Designing a nanobody against a Halioglobus HTH HARE-type domain

An aspartate on one of the target's helices is the hub of this site, and all three CDR loops of the starting nanobody reach it. The target is an HTH HARE-type domain-containing protein from Halioglobus, possibly just one domain of it.

Target sequence: MNHPLLTVTDKVMNMIRSMVCLAMRVAHRRGATSDEIADFLSDWAPDSPGVYHTGLIERALEDLMSEGKVFQAGARWYLAGAVR

Starting nanobody: QVQLVESGGGSVQAGGSLRLSCAASGNTSSIGRMGWFRQGPGKEREGVASINRNSGRTYYTDSVKGRFTISQDNAKNTIYLQMNSLKPEDTAMYFCAGQSRPYGGFFDPEDYDYWGRGTQVTVSS

This is the structural model for those sequences.
Amino acid sequence: MNHPLLTVTDKVMNMIRSMVCLAMRVAHRRGATSDEIADFLSDWAPDSPGVYHTGLIERALEDLMSEGKVFQAGARWYLAGAVR
Amino acid sequence: QVQLVESGGGSVQAGGSLRLSCAASGNTSSIGRMGWFRQGPGKEREGVASINRNSGRTYYTDSVKGRFTISQDNAKNTIYLQMNSLKPEDTAMYFCAGQSRPYGGFFDPEDYDYWGRGTQVTVSS
Repeated sequence: MNHPLLTVTDKVMNMIRSMVCLAMRVAHRRGATSDEIADFLSDWAPDSPGVYHTGLIERALEDLMSEGKVFQAGARWYLAGAVR
Repeated sequence: QVQLVESGGGSVQAGGSLRLSCAASGNTSSIGRMGWFRQGPGKEREGVASINRNSGRTYYTDSVKGRFTISQDNAKNTIYLQMNSLKPEDTAMYFCAGQSRPYGGFFDPEDYDYWGRGTQVTVSS
């Protein structure tokens, strides 16, 4: 069982999801792996080095996929709006 | 304008080692990621290794992991590729590349804006 105090809050997850979308618009229009997104965001927010690790990025991507905002092909993730 | 100049290529027997260098000059502050690509006879250009110049994070394609090491000396605006345990299939023209968009893909040539002329590596059996 995970430690209860390590649960990421809804506000933090909202921020991470927003930052993932921004990273994909700005830097990864032709798709990205979760490692590529994590590498980008870790550079962008150096004051929060543990926030943008690949595990949280993958969780955010899965949430965004359930909302129809991204899709996955193999290891790469894409913005759904880029098609429209 | 950015210039990238590779050196250190040559001929070596299988199992040997070579070290490539790539010196960057010009407006190098705009380059966030540098990397090495290679193109073998009759093949498309492929990624080899990539380094984030800010963090020092390194990434490798599977074919070279454990044998090749990318590194940097930011005081000299230079990256290196140490190539160990060389195989004949490593024979290729090796290119240094720079990405002014530091957040593009690690190994997609279309994400790199600056390219050197290349240095030949030939590995004989």

Every structure and outcome here is a computed prediction, not a measurement. Numbering runs sequentially along each chain and follows no antibody scheme.

That aspartate is target Asp39. Binder Arg33 in CDR1 forms a salt bridge with it. In CDR2, Tyr59 hydrogen bonds to it, while Asn52 and Arg57 engage both it and target Asp43. In CDR3, Phe106 lies against target Asp35, Glu36 and Asp39, Tyr103 rests on target Ala27 and Phe40, and Asp108, Glu110 and Asp111 pair with target Arg30. This design is the current lead at the outset, and all substitutions are in the binder.

Trial 1. With tyrosine in place of Asn52 and tryptophan in place of Asp108, predicted binding is far weaker. Asn52 hydrogen bonds to target Asp39 and Asp43, and Asp108 pairs with target Arg30. The variant cannot be placed reliably, so its contacts are unknown. A ring may fit poorly where a small amide meets the aspartates, but either substitution could be responsible.

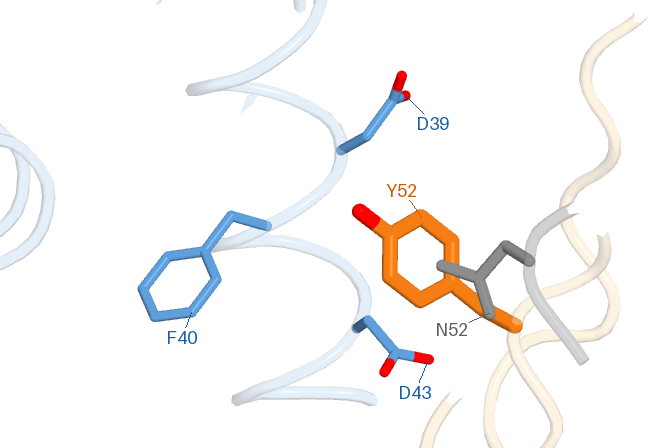
Tyrosine in place of Asn52 near target Asp39, Phe40 and Asp43, with the old side chain gray, the new one orange and target residues blue. Throughout, dashed lines are the polar contacts of just the one model drawn; only those that persist from model to model count as bonds in the text.

Trial 2. Aspartate in place of Asn52 and serine in place of Arg101 make the nanobody much less likely to bind, by the model. No dependable binding geometry emerges. Arg101, in CDR3, has no steady contact to lose, so the likelier problem is turning a hydrogen bond donor into a negative charge beside target Asp39 and Asp43.

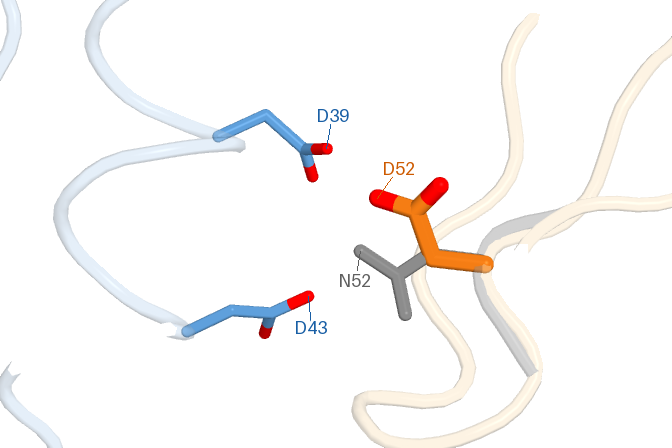
Aspartate in place of Asn52, overlaid on the earlier design's pose beside target Asp39 and Asp43.

Trial 3. Tyrosine goes in place of Phe106 and glutamate in place of Asp111, and predicted binding is much weaker. Both look conservative, yet the model finds no convincing complex. The added hydroxyl may disturb the ring's fit against target Asp35, Glu36 and Asp39, or the longer acid may meet target Arg30 poorly.

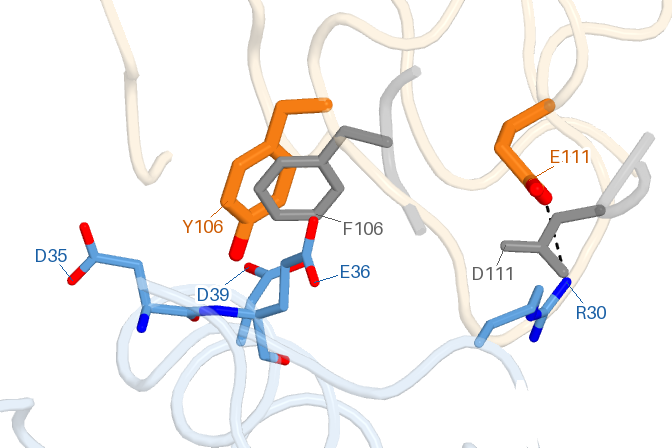
Tyrosine in place of Phe106 and glutamate in place of Asp111, with target Arg30, Asp35, Glu36 and Asp39.

Trial 4. A variant with glycine in place of Arg33 and asparagine in place of Asp111 is far less likely to bind, by the model. These remove the charges behind salt bridges to target Asp39 and Arg30, respectively. The docking becomes uncertain, suggesting that at least one of those pairs helps anchor the nanobody.

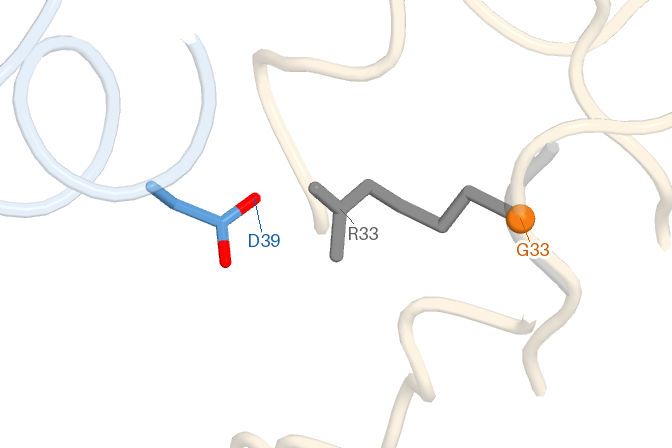
Glycine in place of Arg33, overlaid on the earlier design's pose beside target Asp39.

Trial 5. Tyrosine in place of Phe106, now with lysine in place of Asp111, gives far weaker predicted binding. There is no trustworthy pose to inspect. Lysine puts a positive charge where an acid pairs with target Arg30, so repulsion is plausible, although the tyrosine shared with trial 3 could explain both results.

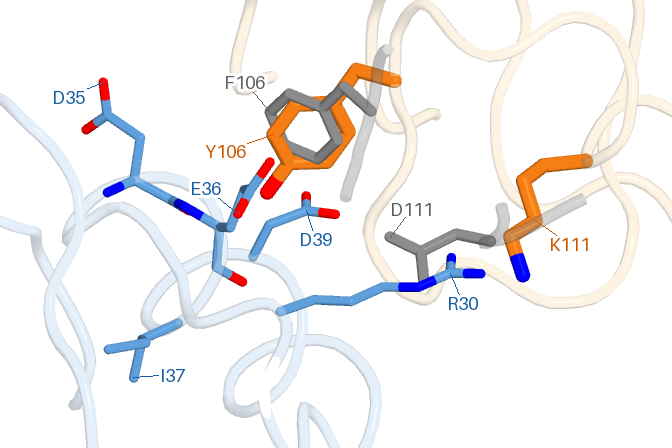
Tyrosine in place of Phe106 and lysine in place of Asp111, with target Arg30, Asp35, Glu36 and Asp39.

Trial 6. With phenylalanine in place of Asn52 and glutamine in place of Arg57, the model rates binding much less likely. Phenylalanine cannot supply the amide's hydrogen bonds to target Asp39 and Asp43, nor glutamine the arginine's salt bridges. That loss of polar partners may be why no clear pose appears.

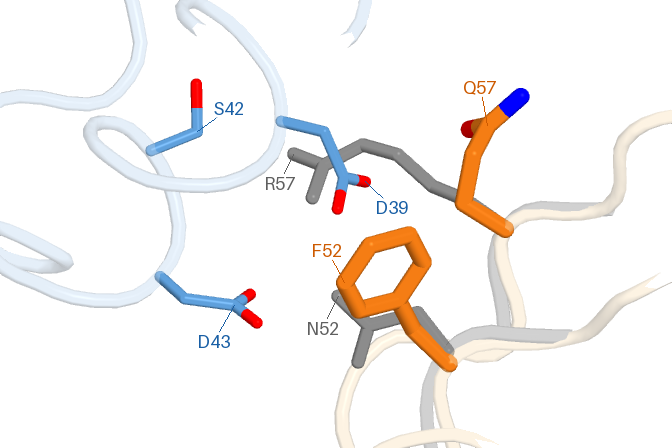
Phenylalanine in place of Asn52 and glutamine in place of Arg57, with target Asp39, Ser42 and Asp43.

Trial 7. Serine in place of Gly105 and phenylalanine in place of Asp108 make predicted binding stronger. Position 108 trades its salt bridge with target Arg30 for packing against target Arg76, whose flat guanidinium group can suit an aromatic ring. Ser105 only grazes target Glu36 and Arg76. Binder Tyr103 also leaves target Ala27 and gains a hydrogen bond to Asp43. Both substitutions enter the current lead, their separate effects unknown.

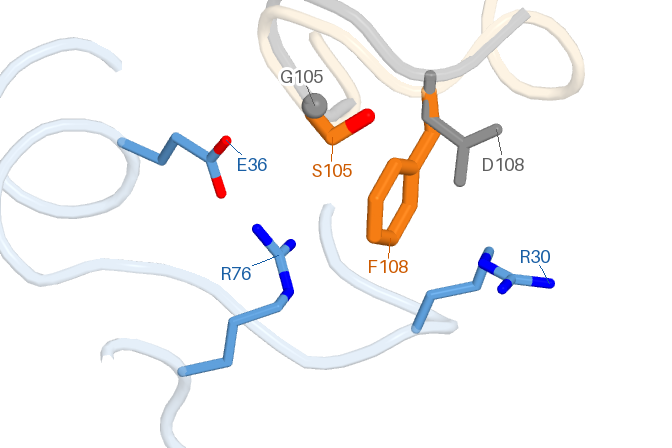
Phenylalanine in place of Asp108 and serine in place of Gly105, with target Arg30, Glu36 and Arg76.

Trial 8. Given lysine in place of Phe106 and serine in place of Phe108, the nanobody is far less likely to bind, by the model. Lys106 forms a salt bridge with target Asp39, but the old ring's packing and the backbone hydrogen bond to target Glu36 disappear. Ser108 loses target Arg76, and the pose shifts. A new charge pair seems poor compensation for the aromatic surfaces.

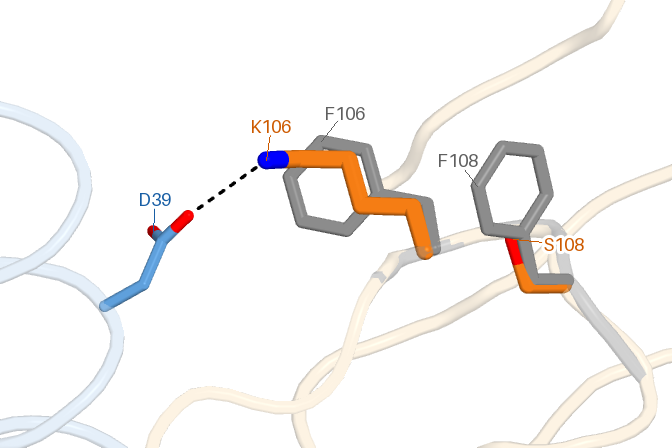
Lysine in place of Phe106 and serine in place of Phe108, with target Asp39 and the old binder overlaid on the new pose.

Trial 9. With aspartate in place of Phe108 and alanine in place of Pro109, predicted binding is weaker. Asp108 regains the salt bridge to target Arg30 at the expense of packing on Arg76, and binder Tyr103 loses target Asp43. This fits a preference for phenylalanine at 108, though the proline, despite making no steady contact, may help shape CDR3.

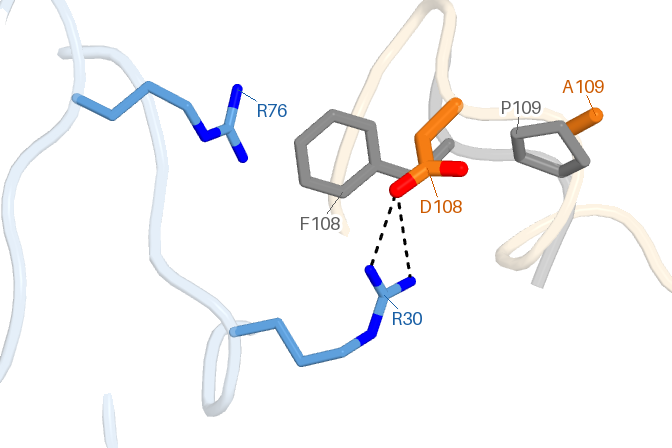
Aspartate in place of Phe108 and alanine in place of Pro109, with target Arg30 and Arg76.

Trial 10. Leucine in place of Asn52 and serine in place of Gly104 leave predicted binding much weaker. In the current lead, Asn52 hydrogen bonds to target Asp39, while Gly104 just brushes target Ala27 and His28. The variant has no reliable placement. Leucine is close to asparagine in size, so lost polarity is a reasonable suspect, though the serine may contribute.

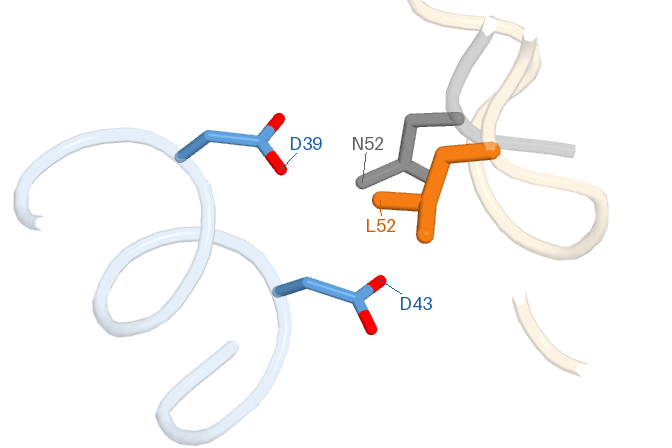
Leucine in place of Asn52, beside target Asp39 and Asp43.

Trial 11. Putting isoleucine in place of Tyr103 and arginine in place of Phe106 makes binding far less likely, by the model. The rings lying against target Phe40 and Asp43, and against Asp35, Glu36 and Asp39, are both gone, and the modelled complex is uncertain. As in trial 8, positive charge at 106 appears not to replace phenylalanine, despite the acidic surroundings.

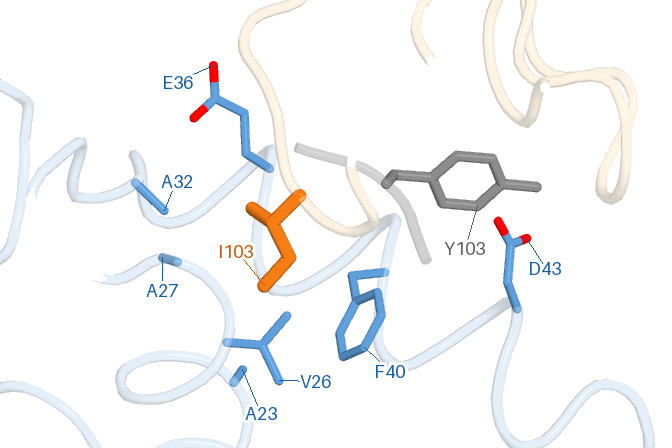
Isoleucine in place of Tyr103, with target residues including Val26, Ala27, Phe40 and Asp43.

Trial 12. Leucine goes in place of Arg57 and histidine in place of Tyr59, and predicted binding is weaker. Leu57 still touches target Asp39 but cannot form the salt bridge. His59 keeps a hydrogen bond to that aspartate and packs against target Asp35. The cost may come from the lost charge or the smaller ring.

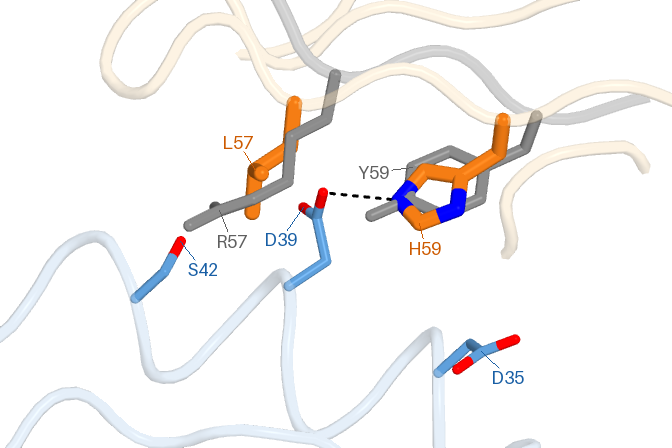
Leucine in place of Arg57 and histidine in place of Tyr59, with target Asp35, Asp39 and Ser42.

Trial 13. With aspartate in place of Asn52 and glycine in place of Ser55, the design is much less likely to bind, by the model. No credible pose results. Ser55, in CDR2, only skims target Asp39, whereas Asn52 hydrogen bonds to it. Together with trial 2, this suggests repulsion between neighboring carboxylates.

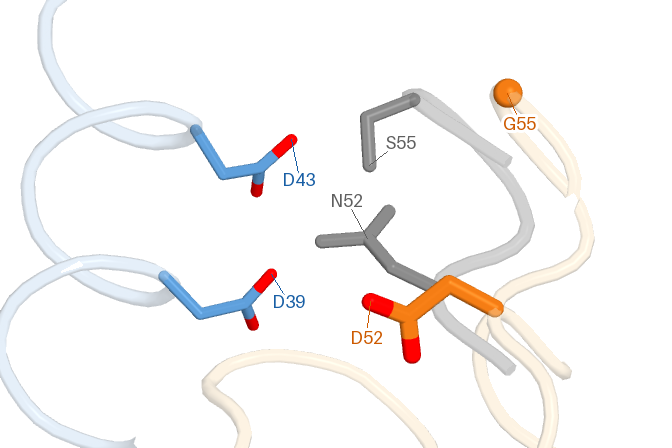
Aspartate in place of Asn52 and glycine in place of Ser55, beside target Asp39 and Asp43.

Trial 14. Arginine in place of Pro102 and asparagine in place of Tyr103 leave predicted binding about the same. Pro102 rests on target Val26 and Phe40, while Arg102 hardly reaches Phe40. Asn103 loses target Asp43 but packs against Ala27 and Phe40 and hydrogen bonds to the Ala27 backbone. Gains and losses may cancel, and neither substitution is kept.

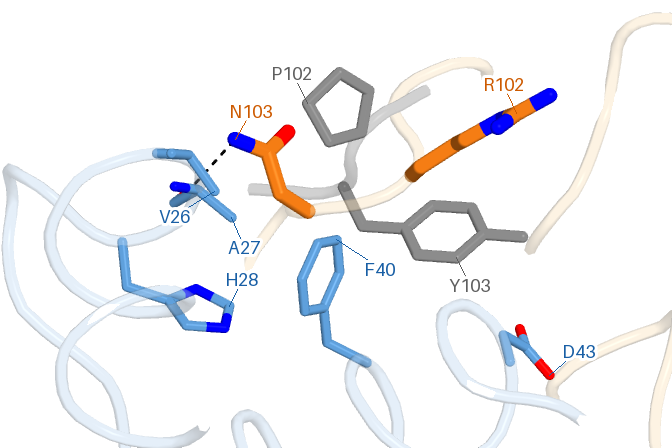
Asparagine in place of Tyr103 and arginine in place of Pro102, with target Val26, Ala27, Phe40 and Asp43.

Trial 15. With arginine in place of Gln99 and serine in place of Tyr103, the nanobody is more likely to bind, by the model. Neither residue at CDR3 position 99 makes a steady contact. Ser103 sits against target Ala27 and Phe40 and gives up Asp43, which gains a salt bridge from binder Arg33. Extra positive charge may suit this acidic site, but the contacts do not clearly explain the gain. Both substitutions join the current lead.

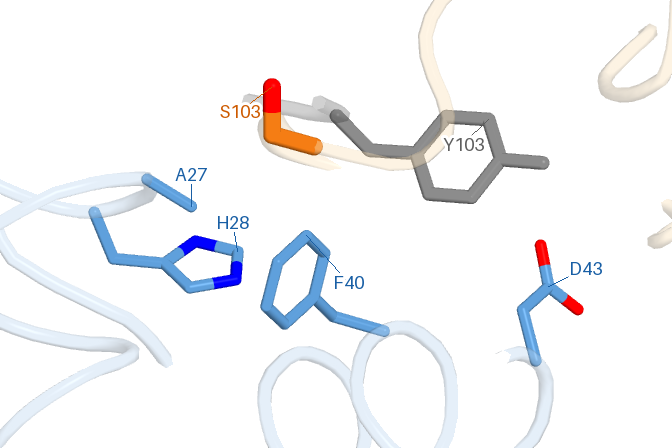
Serine in place of Tyr103, with target Ala27, His28, Phe40 and Asp43.

Trial 16. Threonine in place of Pro102 and leucine in place of Gly104 give stronger predicted binding. Where glycine makes only glancing contact, Leu104 nestles against target Ala23, Val26, Glu36, Ile37 and Phe40. Thr102 keeps the contact with target Phe40, and binder Phe108 and Glu110 gain packing on target Arg30. Covering a largely hydrophobic patch plausibly outweighs losing Ser103's packing and Arg33's bridge to target Asp43. This becomes the current lead.

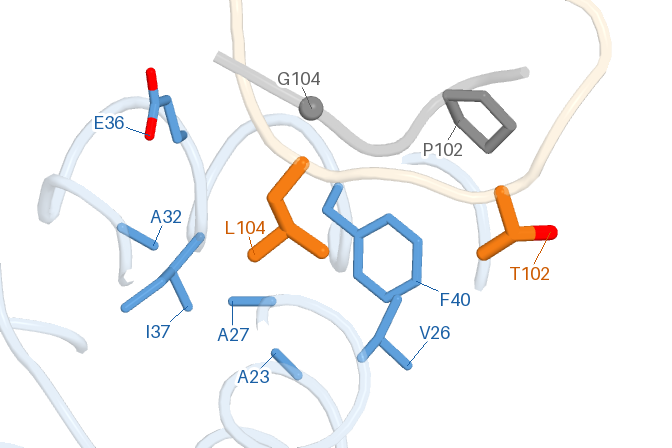
Leucine in place of Gly104 and threonine in place of Pro102, with target Ala23, Val26, Ile37 and Phe40.

Trial 17. Phenylalanine in place of Leu104 and serine in place of Asp111 make binding far less likely, by the model. Phe104 covers the same patch and also reaches target Ala27 and Ala32, while Ser111 loses both packing and the salt bridge with target Arg30. The lost bridge may dominate, or the ring may fit less comfortably despite touching more residues.

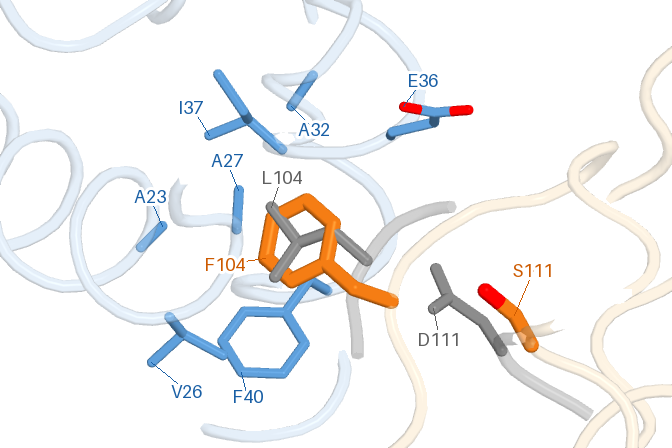
Phenylalanine in place of Leu104 and serine in place of Asp111, with target Val26, Ala27, Ala32 and Phe40.

Trial 18. With glycine in place of both Leu104 and Ser105, predicted binding is weaker. Position 105 stays marginal, but Gly104 leaves the hydrophobic patch mostly uncovered. Binder Arg57 gains salt bridges to target Asp39 and Asp43, and binder Thr102 a hydrogen bond to Asp43. These apparently do not offset the lost packing and a possibly floppier loop.

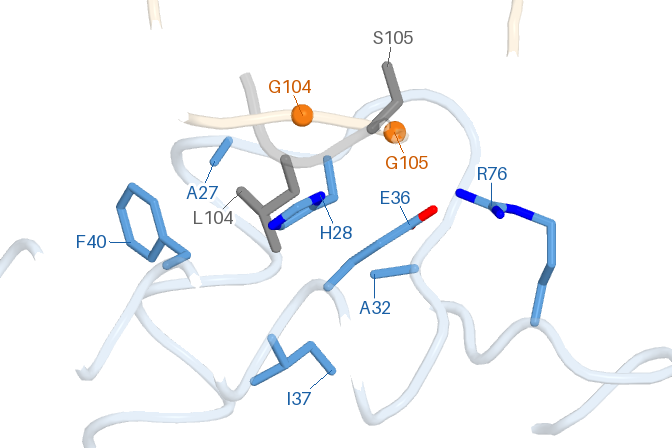
Glycine in place of Leu104 and Ser105, with target residues including Ala27, Glu36, Ile37 and Phe40.

Trial 19. Phenylalanine in place of Tyr59 and proline in place of Leu104 yield much weaker predicted binding. Phe59 still lies against target Asp35 and Asp39 but lacks the hydroxyl for the hydrogen bond. Pro104 touches target Val26, Ala27 and Phe40, loses Ala23, Glu36 and Ile37, and may strain the loop. Either substitution could account for the drop.

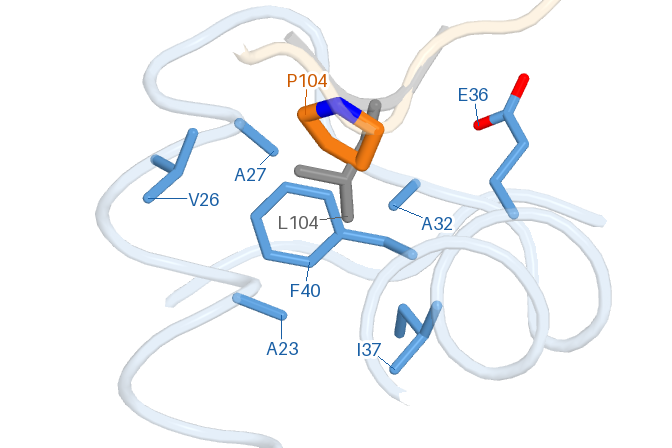
Proline in place of Leu104, with target residues including Ala23, Val26, Ala27 and Phe40.

The best design overall comes from trial 16, with predicted binding far stronger than at the start. It carries Arg99, Thr102, Ser103, Leu104, Ser105 and Phe108, all in CDR3.

Final sequence: QVQLVESGGGSVQAGGSLRLSCAASGNTSSIGRMGWFRQGPGKEREGVASINRNSGRTYYTDSVKGRFTISQDNAKNTIYLQMNSLKPEDTAMYFCAGRSRTSLSFFFPEDYDYWGRGTQVTVSS

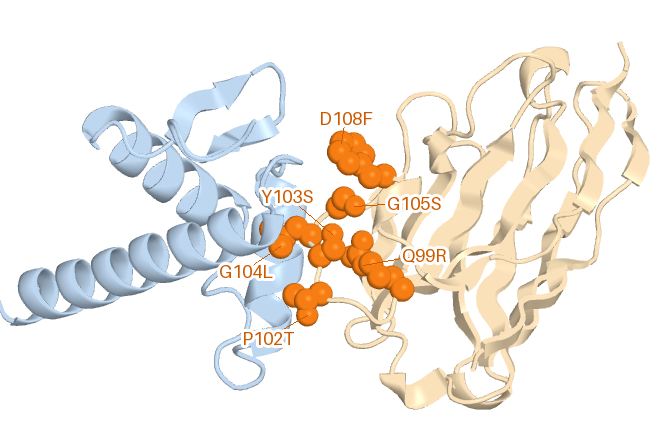
The whole final complex, with the target pale blue, the binder pale orange and side chains that differ from the start as orange spheres.

Because every trial pairs substitutions, the preferences of single positions remain inferences. Around target Asp39 and Asp43, the predictions favor positive charge and hydrogen bond donors: binder Arg33, Asn52 and Tyr59. They favor leucine at binder position 104 for the patch lined by target Ala23, Val26, Ile37 and Phe40, and phenylalanine at 106 along the acidic helix. On the basic side, they favor binder Phe108 against target Arg30 and Arg76, with binder Asp111 keeping the salt bridge to Arg30. Binder positions 102 and 103 are more tolerant and accept small polar residues.

By the same predictions, the things to avoid in the binder are acidic or hydrophobic replacements for Asn52, tyrosine or a positive charge at 106, glycine or proline at 104, and giving up Asp111, even for glutamate.